The target was a gammaproteobacterial transcriptional regulator of the ArsR family, possibly just one domain of the protein. Its binding site combined a helical surface, partly hydrophobic and partly basic, with adjoining loops. The binder was a nanobody, numbered here sequentially along its chain. All structures and binding effects described below were computed, and none was measured.

Target sequence: MDNQHTIAIFEALSSVVRLDAFRLLVRMGKEGMVAGEMAKTLTVSPANLSFHLKALTQAGLLAVEQQGRFQRYRANIPVIVERIP

Starting nanobody: EVQLVESGGGLVQAGGSLRLSCAASGSLSSVLVMGWYRQAPGKQRVVVASINEVGSTDYSNSVKGRFTISRDNAKNTVYLQMNSLKPEDTAVYYCWLLDHDIRFYWGQGTQVTVSS

The two are predicted to dock like this:
């Protein structure tokens, strides 16, 4: 794993909100969770959460699927195991 | 700190079965997910199976239906039941763990060799 990918992963996980969002999605497994329900569960504003979910997705730690007007997120565990030394 | 010790590897004929075990010990914080990855010589490591803290499992497509991951929370142990083994399953298998702070730990590995 090159240094730029490793730095991006560490930076994405350095926020308490992003860390909690990632932990939540790991617990949800393959089903993942829609962003609106995540915001309620984590007790954060939807706008604040959207910013953090974009950061996690750009780092490759999350996958997102559009379901109508909702976005469903899932954790991408292999990124950590296969890419972080 | 945290130590992971794998066992159960060996040489087996194609179509055979093996059961890998992995015991976690040391200063364990909350475990987020445990699993197995494998690495063949000259290849990248590949996650084959994982199990999260609520018991939800995930598998790579190459092992679905043949491998089963399980855990024994009382013993801090995770298992990989490998059935219908194929020569392409030949690799060193590593147990791994992600804790609640996303710290990654892995063991020394156990060799699995599947002969045709």
């Amino acid at each position: 794993m090159d240094n730029q990918h490793t730095i991006a992963i560490f930076e994405a996980l350095s926020s308490v909100v992003r860390l909690d969002a990632f932990r939540l999605l790991v617990r949800m497994g393959k089903e993942g969770m829609v962003a609106g329900e995540m915001a309620k569960t984590l007790t954060v504003s939807p706008a604040n959460l959207s910013f953090h979910l974009k950061a996690l997705t750009q780092a490759g730690l999350l996958a997102v699927e559009q379901q109508g007007r909702f976005q469903r997120y899932r954790a991408n565990i292999p990124v950590i195991v296969e890419r972080i030394p | 700190e945290v130590q992971l010790v794998e066992s159960g590897g060996g040489l087996v004929q194609a179509g055979g079965s093996l059961r890998l075990s992995c015991a976690a010990s040391g200063s364990l914080s909350s475990v987020l997910v445990m699993g197995w990855y494998r690495q063949a010589p000259g290849k990248q490591r590949v996650v084959v199976a994982s199990i999260n803290e609520v018991g939800s499992t995930d598998y790579s497509n190459s092992v679905k239906g043949r491998f089963t991951i399980s855990r024994d929370n009382a013993k801090n142990t995770v298992y990989l039941q490998m059935n219908s083994l194929k020569p392409e399953d030949t690799a060193v298998y590593y147990c791994w763990l992600l804790d609640h702070d996303i710290r990654f730990y892995w063991g020394q590995g156990t060799q699995v060799t599947v002969s045709s």

## Mutant 1: S56Y/T57W

In the binder's CDR2, Ser56 grazed the target's Gly29 and Thr57 grazed Lys30. S56Y/T57W scored about level with the starting design. Tyr56 packed against Met28 and Gly29, and Trp57 against Lys30, so extra contact with this edge of the site was apparently not enough.

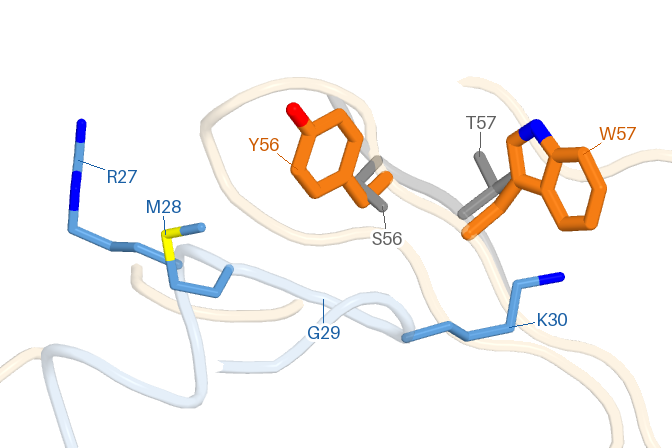
S56Y/T57W beside target Arg27, Met28, Gly29 and Lys30, with old side chains gray, new ones orange and target residues blue. These views use one predicted model apiece and draw its polar contacts as dashes; the discussion ignores those that don't recur across predictions.

## Mutant 2: S56Q/I102V

S56Q/I102V changed Ser56 along with CDR3's Ile102, which rested on the target's Leu13, Leu19 and Phe22. Predicted binding was essentially unchanged. Gln56 hydrogen-bonded to the Gly29 backbone, while the shorter Val102 lost Leu19. The effects may have cancelled, or both may have been small.

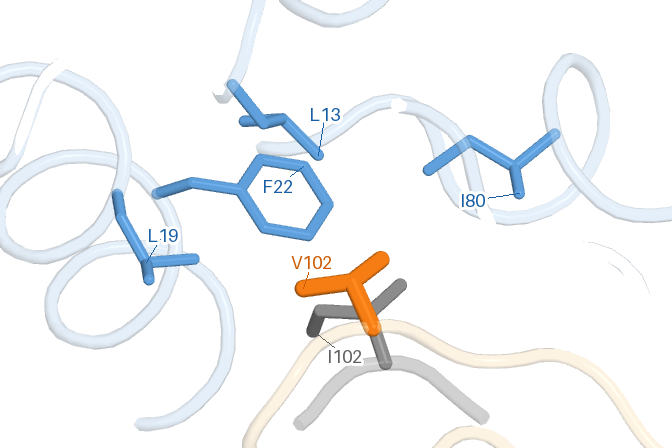
I102V with target Leu13, Leu19, Phe22 and Ile80.

## Mutant 3: L32M

Leu32 in CDR1 lay against the target's Val26. L32M performed much like the working design in silico. Methionine kept Val26 and reached Arg23, but the binder's His100 lost packing and a hydrogen bond there, perhaps an even trade.

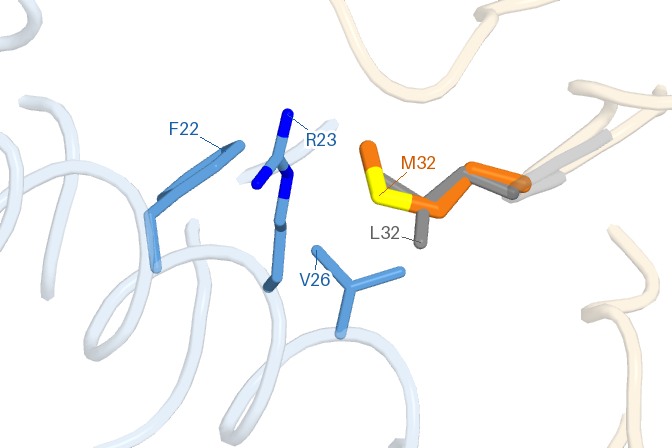
L32M with target Phe22, Arg23 and Val26.

## Mutant 4: L98D

L98D put an acid in place of CDR3's Leu98, which packed against the target's Ile80. The edit was predicted to diminish binding sharply. No reliable binding geometry emerged, plausibly because burying a carboxylate against a hydrocarbon surface is costly.

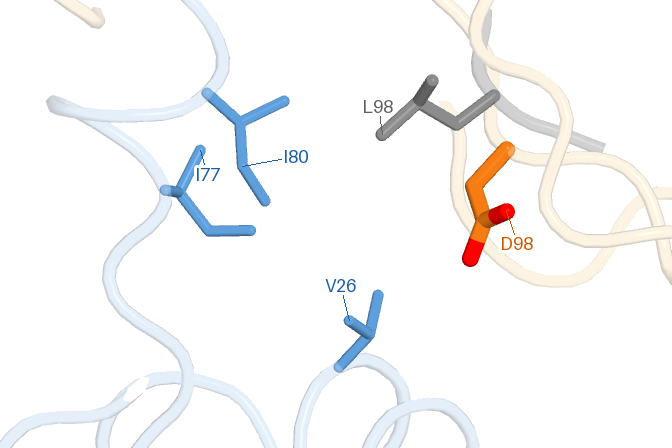
L98D with target Val26, Ile77 and Ile80.

## Mutant 5: D58E/D101R

Asp58 in CDR2 leaned on the target's Lys30, and Asp101 in CDR3 formed a salt bridge with Arg23. D58E/D101R came out roughly even in the prediction. Glu58 kept its packing and hydrogen-bonded to the Lys30 backbone. Arg101 only brushed Arg23, and the binder's His100 lost a hydrogen bond to that arginine. The salt bridge seemed dispensable, unless Glu58 compensated.

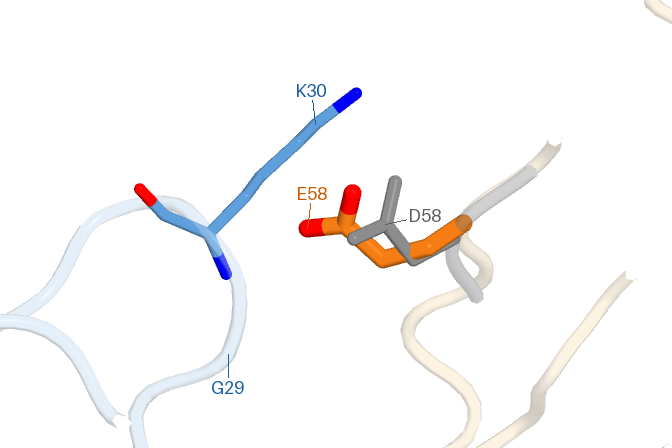
D58E with target Gly29 and Lys30.

## Mutant 6: S56L

S56L replaced the serine that skimmed the target's Gly29. This mutant was predicted to bind more tightly and became the working design. Leu56 made only glancing contact with Arg27, Met28 and Gly29, too little to explain the gain.

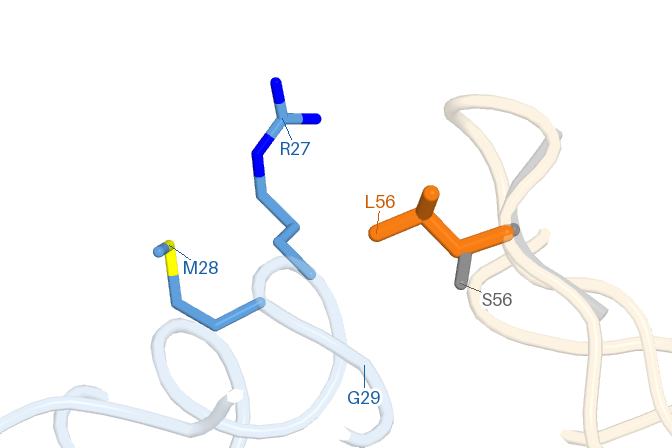
S56L with target Arg27, Met28 and Gly29.

## Mutant 7: L98E

L98E returned to the leucine on the target's Ile80, this time with a longer acid. It scored far below the working design. As with aspartate, the complex could not be modelled with confidence, suggesting that extra reach did not relieve the cost of the charge.

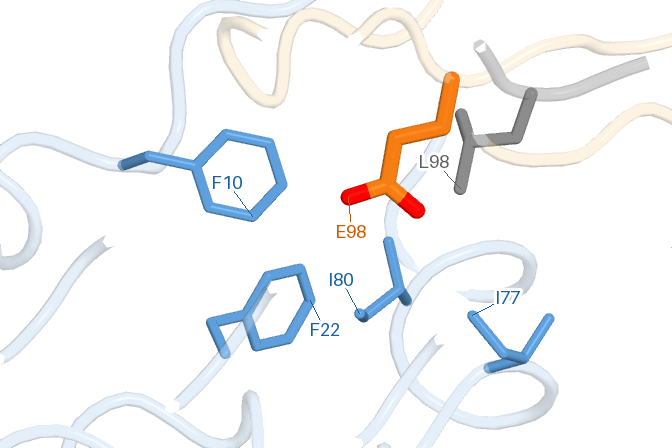
L98E with target Phe10, Phe22, Ile77 and Ile80.

## Mutant 8: D58H

D58H exchanged the aspartate beside the target's Lys30 for histidine. The mutant underperformed in silico. His58 left Lys30 and made just a faint contact with Pro78. Since glutamate had been tolerated in a double mutant, an acid probably suited the neighboring lysine.

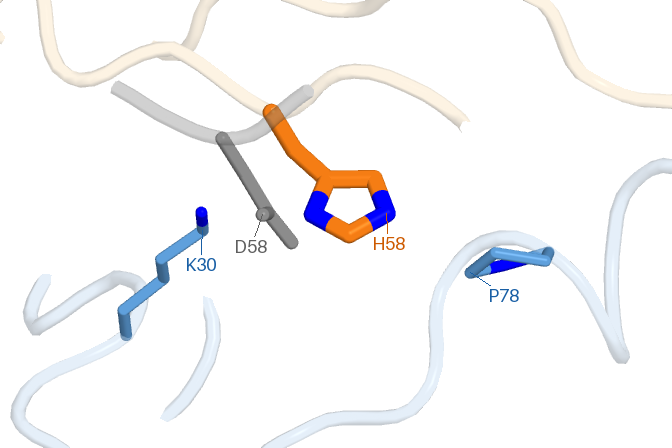
D58H with target Lys30 and Pro78.

## Mutant 9: L32K/L56K

L32K/L56K replaced two leucines, one on the target's Val26 and one lightly touching Arg27, Met28 and Gly29. The pair was predicted to bind far more weakly. No dependable pose was found. Repulsion from the target's arginines or lost hydrophobic contact could have been responsible, and neither edit could be singled out.

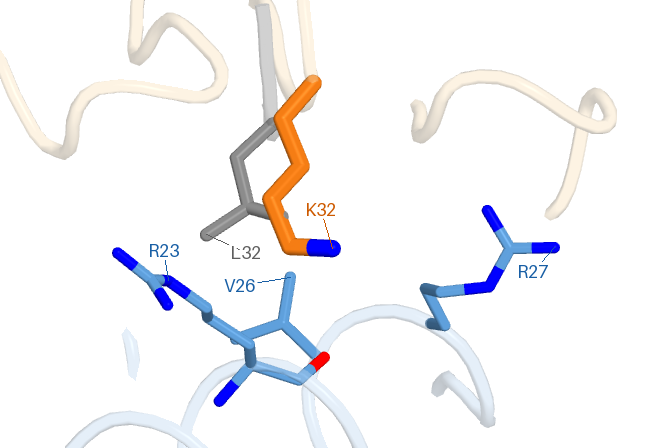
L32K, laid onto the earlier design's pose, with target Arg23, Val26 and Arg27.

## Mutant 10: W96M

Trp96 in CDR3 covered the target's Ile77 and Val81. W96M came out far behind in the prediction. Met96 held no stable contact, and the nanobody shifted. Its framework Trp106 moved onto Val81, while its Arg45 lost packing on Glu82 and hydrogen bonds to the Val81 and Ile84 backbones. The broad indole ring probably anchored the pose.

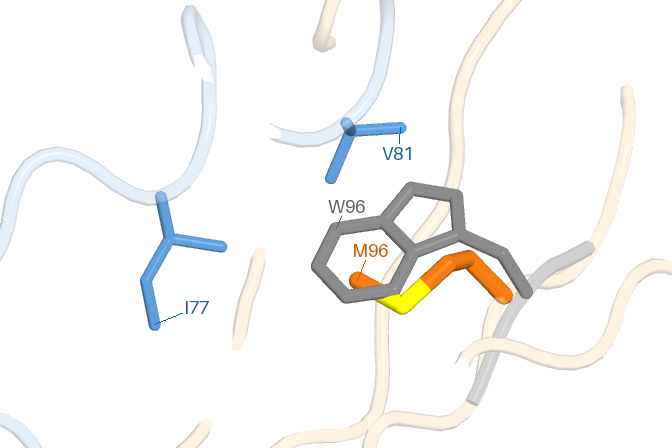
W96M with target Ile77 and Val81.

## Mutant 11: L32Y/E53Q

Leu32 sat on the target's Val26, while CDR2's Glu53 packed against Arg27 and formed a salt bridge with it. L32Y/E53Q scored below the working design. Tyr32 contacted Arg23 and Val26, Gln53 kept only the packing, and the binder's Ile102 lost Leu13. The missing charge pair was a plausible cause, but so was the bulkier tyrosine.

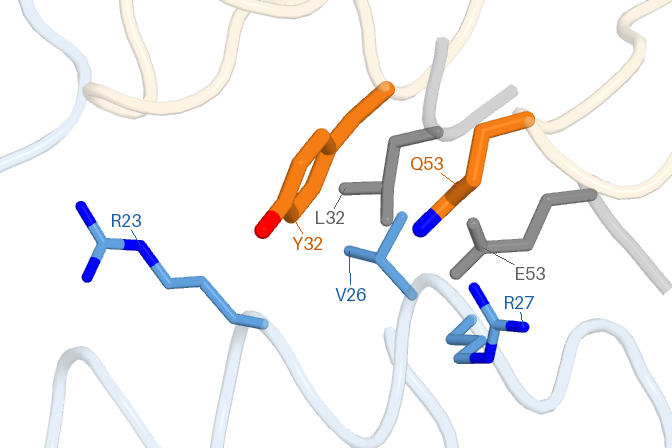
L32Y/E53Q with target Arg23, Val26 and Arg27.

## Mutant 12: V33I

In the working design, CDR1's Val33 made only light contact with the target's Val26. V33I was predicted to boost binding and was carried forward. Ile33 packed against both Val26 and Ile77, so one extra carbon probably filled space between two hydrophobic parts of the site.

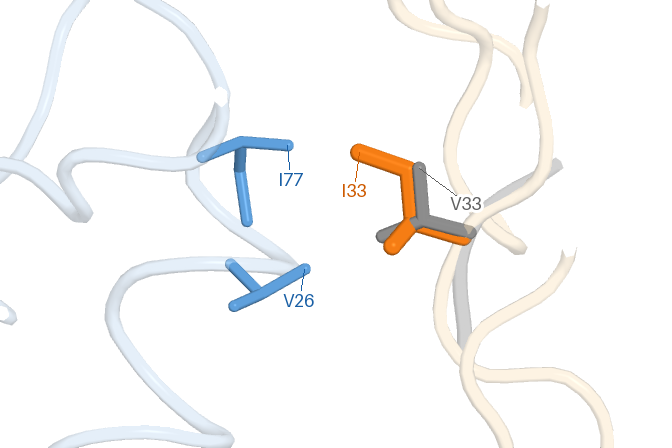
V33I with target Val26 and Ile77.

## Mutant 13: F104L

F104L trimmed a CDR3 residue that lay on the target's Val81 and Ile84. The mutant scored on a par with the working design and was not kept. Leu104 retained only Val81, suggesting that the ring and its Ile84 contact contributed little.

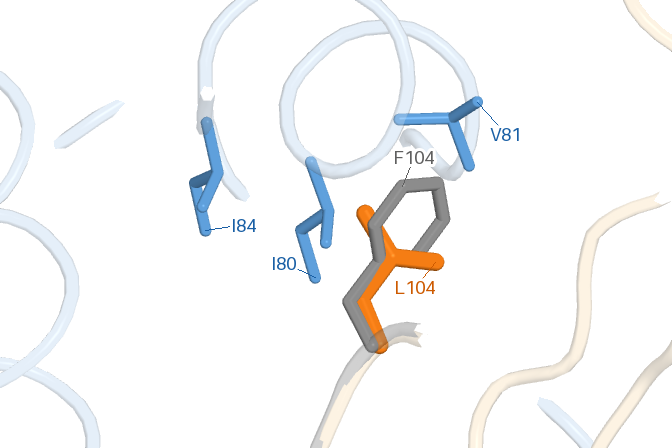
F104L with target Ile80, Val81 and Ile84.

## Mutant 14: D101E

D101E lengthened the acid paired with the target's Arg23. Predicted binding held steady. Glu101 preserved the salt bridge, likely because the flexible arginine could accommodate either length.

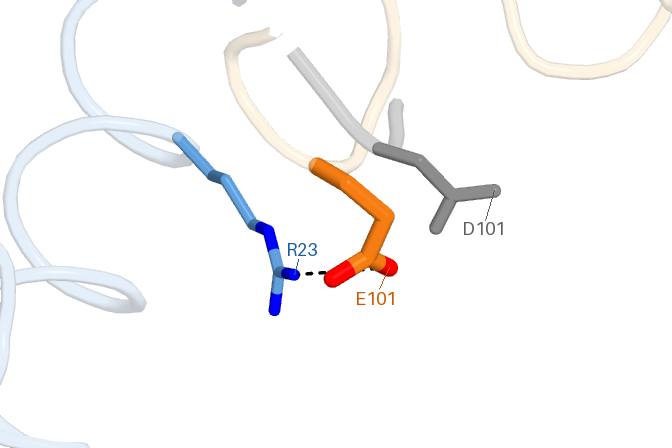
D101E with target Arg23.

## Mutant 15: T57N

Thr57 only just reached the target's Lys30. T57N neither outperformed nor underperformed the working design in silico. Asn57 was equally remote, as expected of a peripheral position.

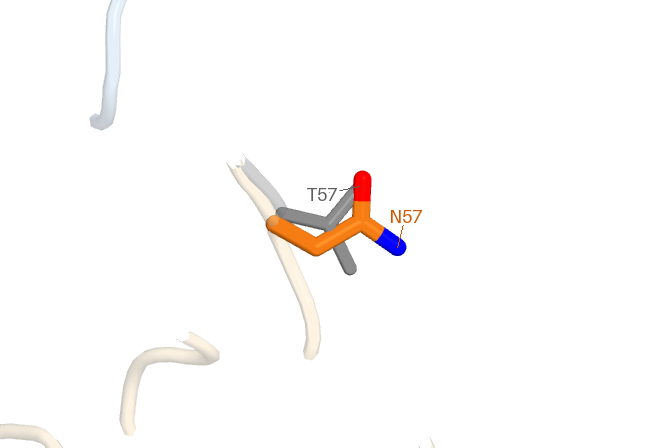
T57N, with no target residue close enough to be drawn.

## Mutant 16: D99L/F104L

D99L/F104L changed CDR3's Asp99, which had no persistent target contact, and Phe104, which touched Val81 and Ile84. The mutant came out ahead in the prediction and became the working design. Leu99 also made no lasting contact, Leu104 kept Val81, and the binder's Asp101 lost its salt bridge to Arg23. F104L alone had been neutral, which pointed to D99L, alone or in combination. The contacts did not explain the gain.

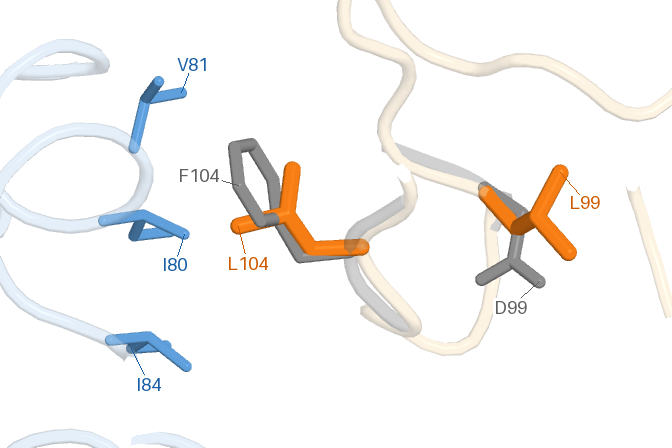
D99L/F104L with target Ile80, Val81 and Ile84.

## Mutant 17: I33E/D58T

Ile33 spanned the target's Val26 and Ile77, and Asp58 rested against Lys30. I33E/D58T underperformed by a wide margin in silico. Glu33 kept Ile77 but lost Val26, Thr58 still touched Lys30, and the binder's His100 gained packing on Arg23. Placing a charge among hydrophobic residues may have hurt, as may removing one beside the lysine.

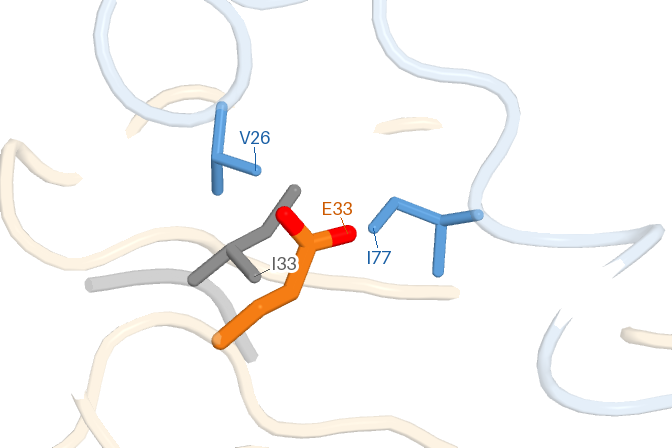
I33E with target Val26 and Ile77.

## What the predictions favored

The best design was mutant 16, carrying V33I/S56L/D99L/F104L. It scored far above the starting nanobody, and its interface was modelled with confidence.

Final sequence: EVQLVESGGGLVQAGGSLRLSCAASGSLSSVLIMGWYRQAPGKQRVVVASINEVGLTDYSNSVKGRFTISRDNAKNTVYLQMNSLKPEDTAVYYCWLLLHDIRLYWGQGTQVTVSS

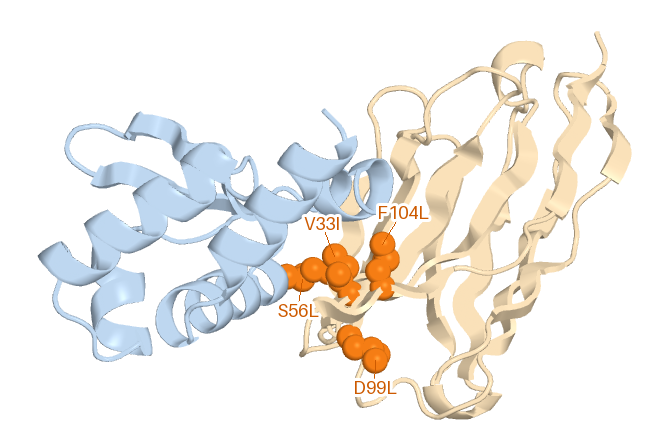
The whole final complex, with the target pale blue, the binder pale orange and side chains that differ from the start as orange spheres.

The predictions favored hydrophobic cover for the target's Val26, Ile77, Ile80 and Val81, supplied by the binder's Ile33, large aromatic Trp96 and Leu98. Leucine or methionine served at position 32, and phenylalanine or leucine at 104, while Ile102 covered the target's Leu13, Leu19 and Phe22. Leucine was also favored at 56 and, alongside Leu104, at 99, for reasons the contacts left open.

Around this core, the predictions supported an acid at 58 beside the target's Lys30 and, less certainly, Glu53 opposite Arg27. The salt bridge from 101 to Arg23 appeared optional. The binder's Arg45 and Asn52 hydrogen-bonded to the target's backbone, and Tyr37 and Val47 packed on Val81, though none of these was varied.

The changes to avoid were an acid at 98, methionine at 96 and histidine at 58. On the weaker evidence of paired edits, the predictions also disfavored an acid at 33 and lysines at 32 and 56, near the target's arginines.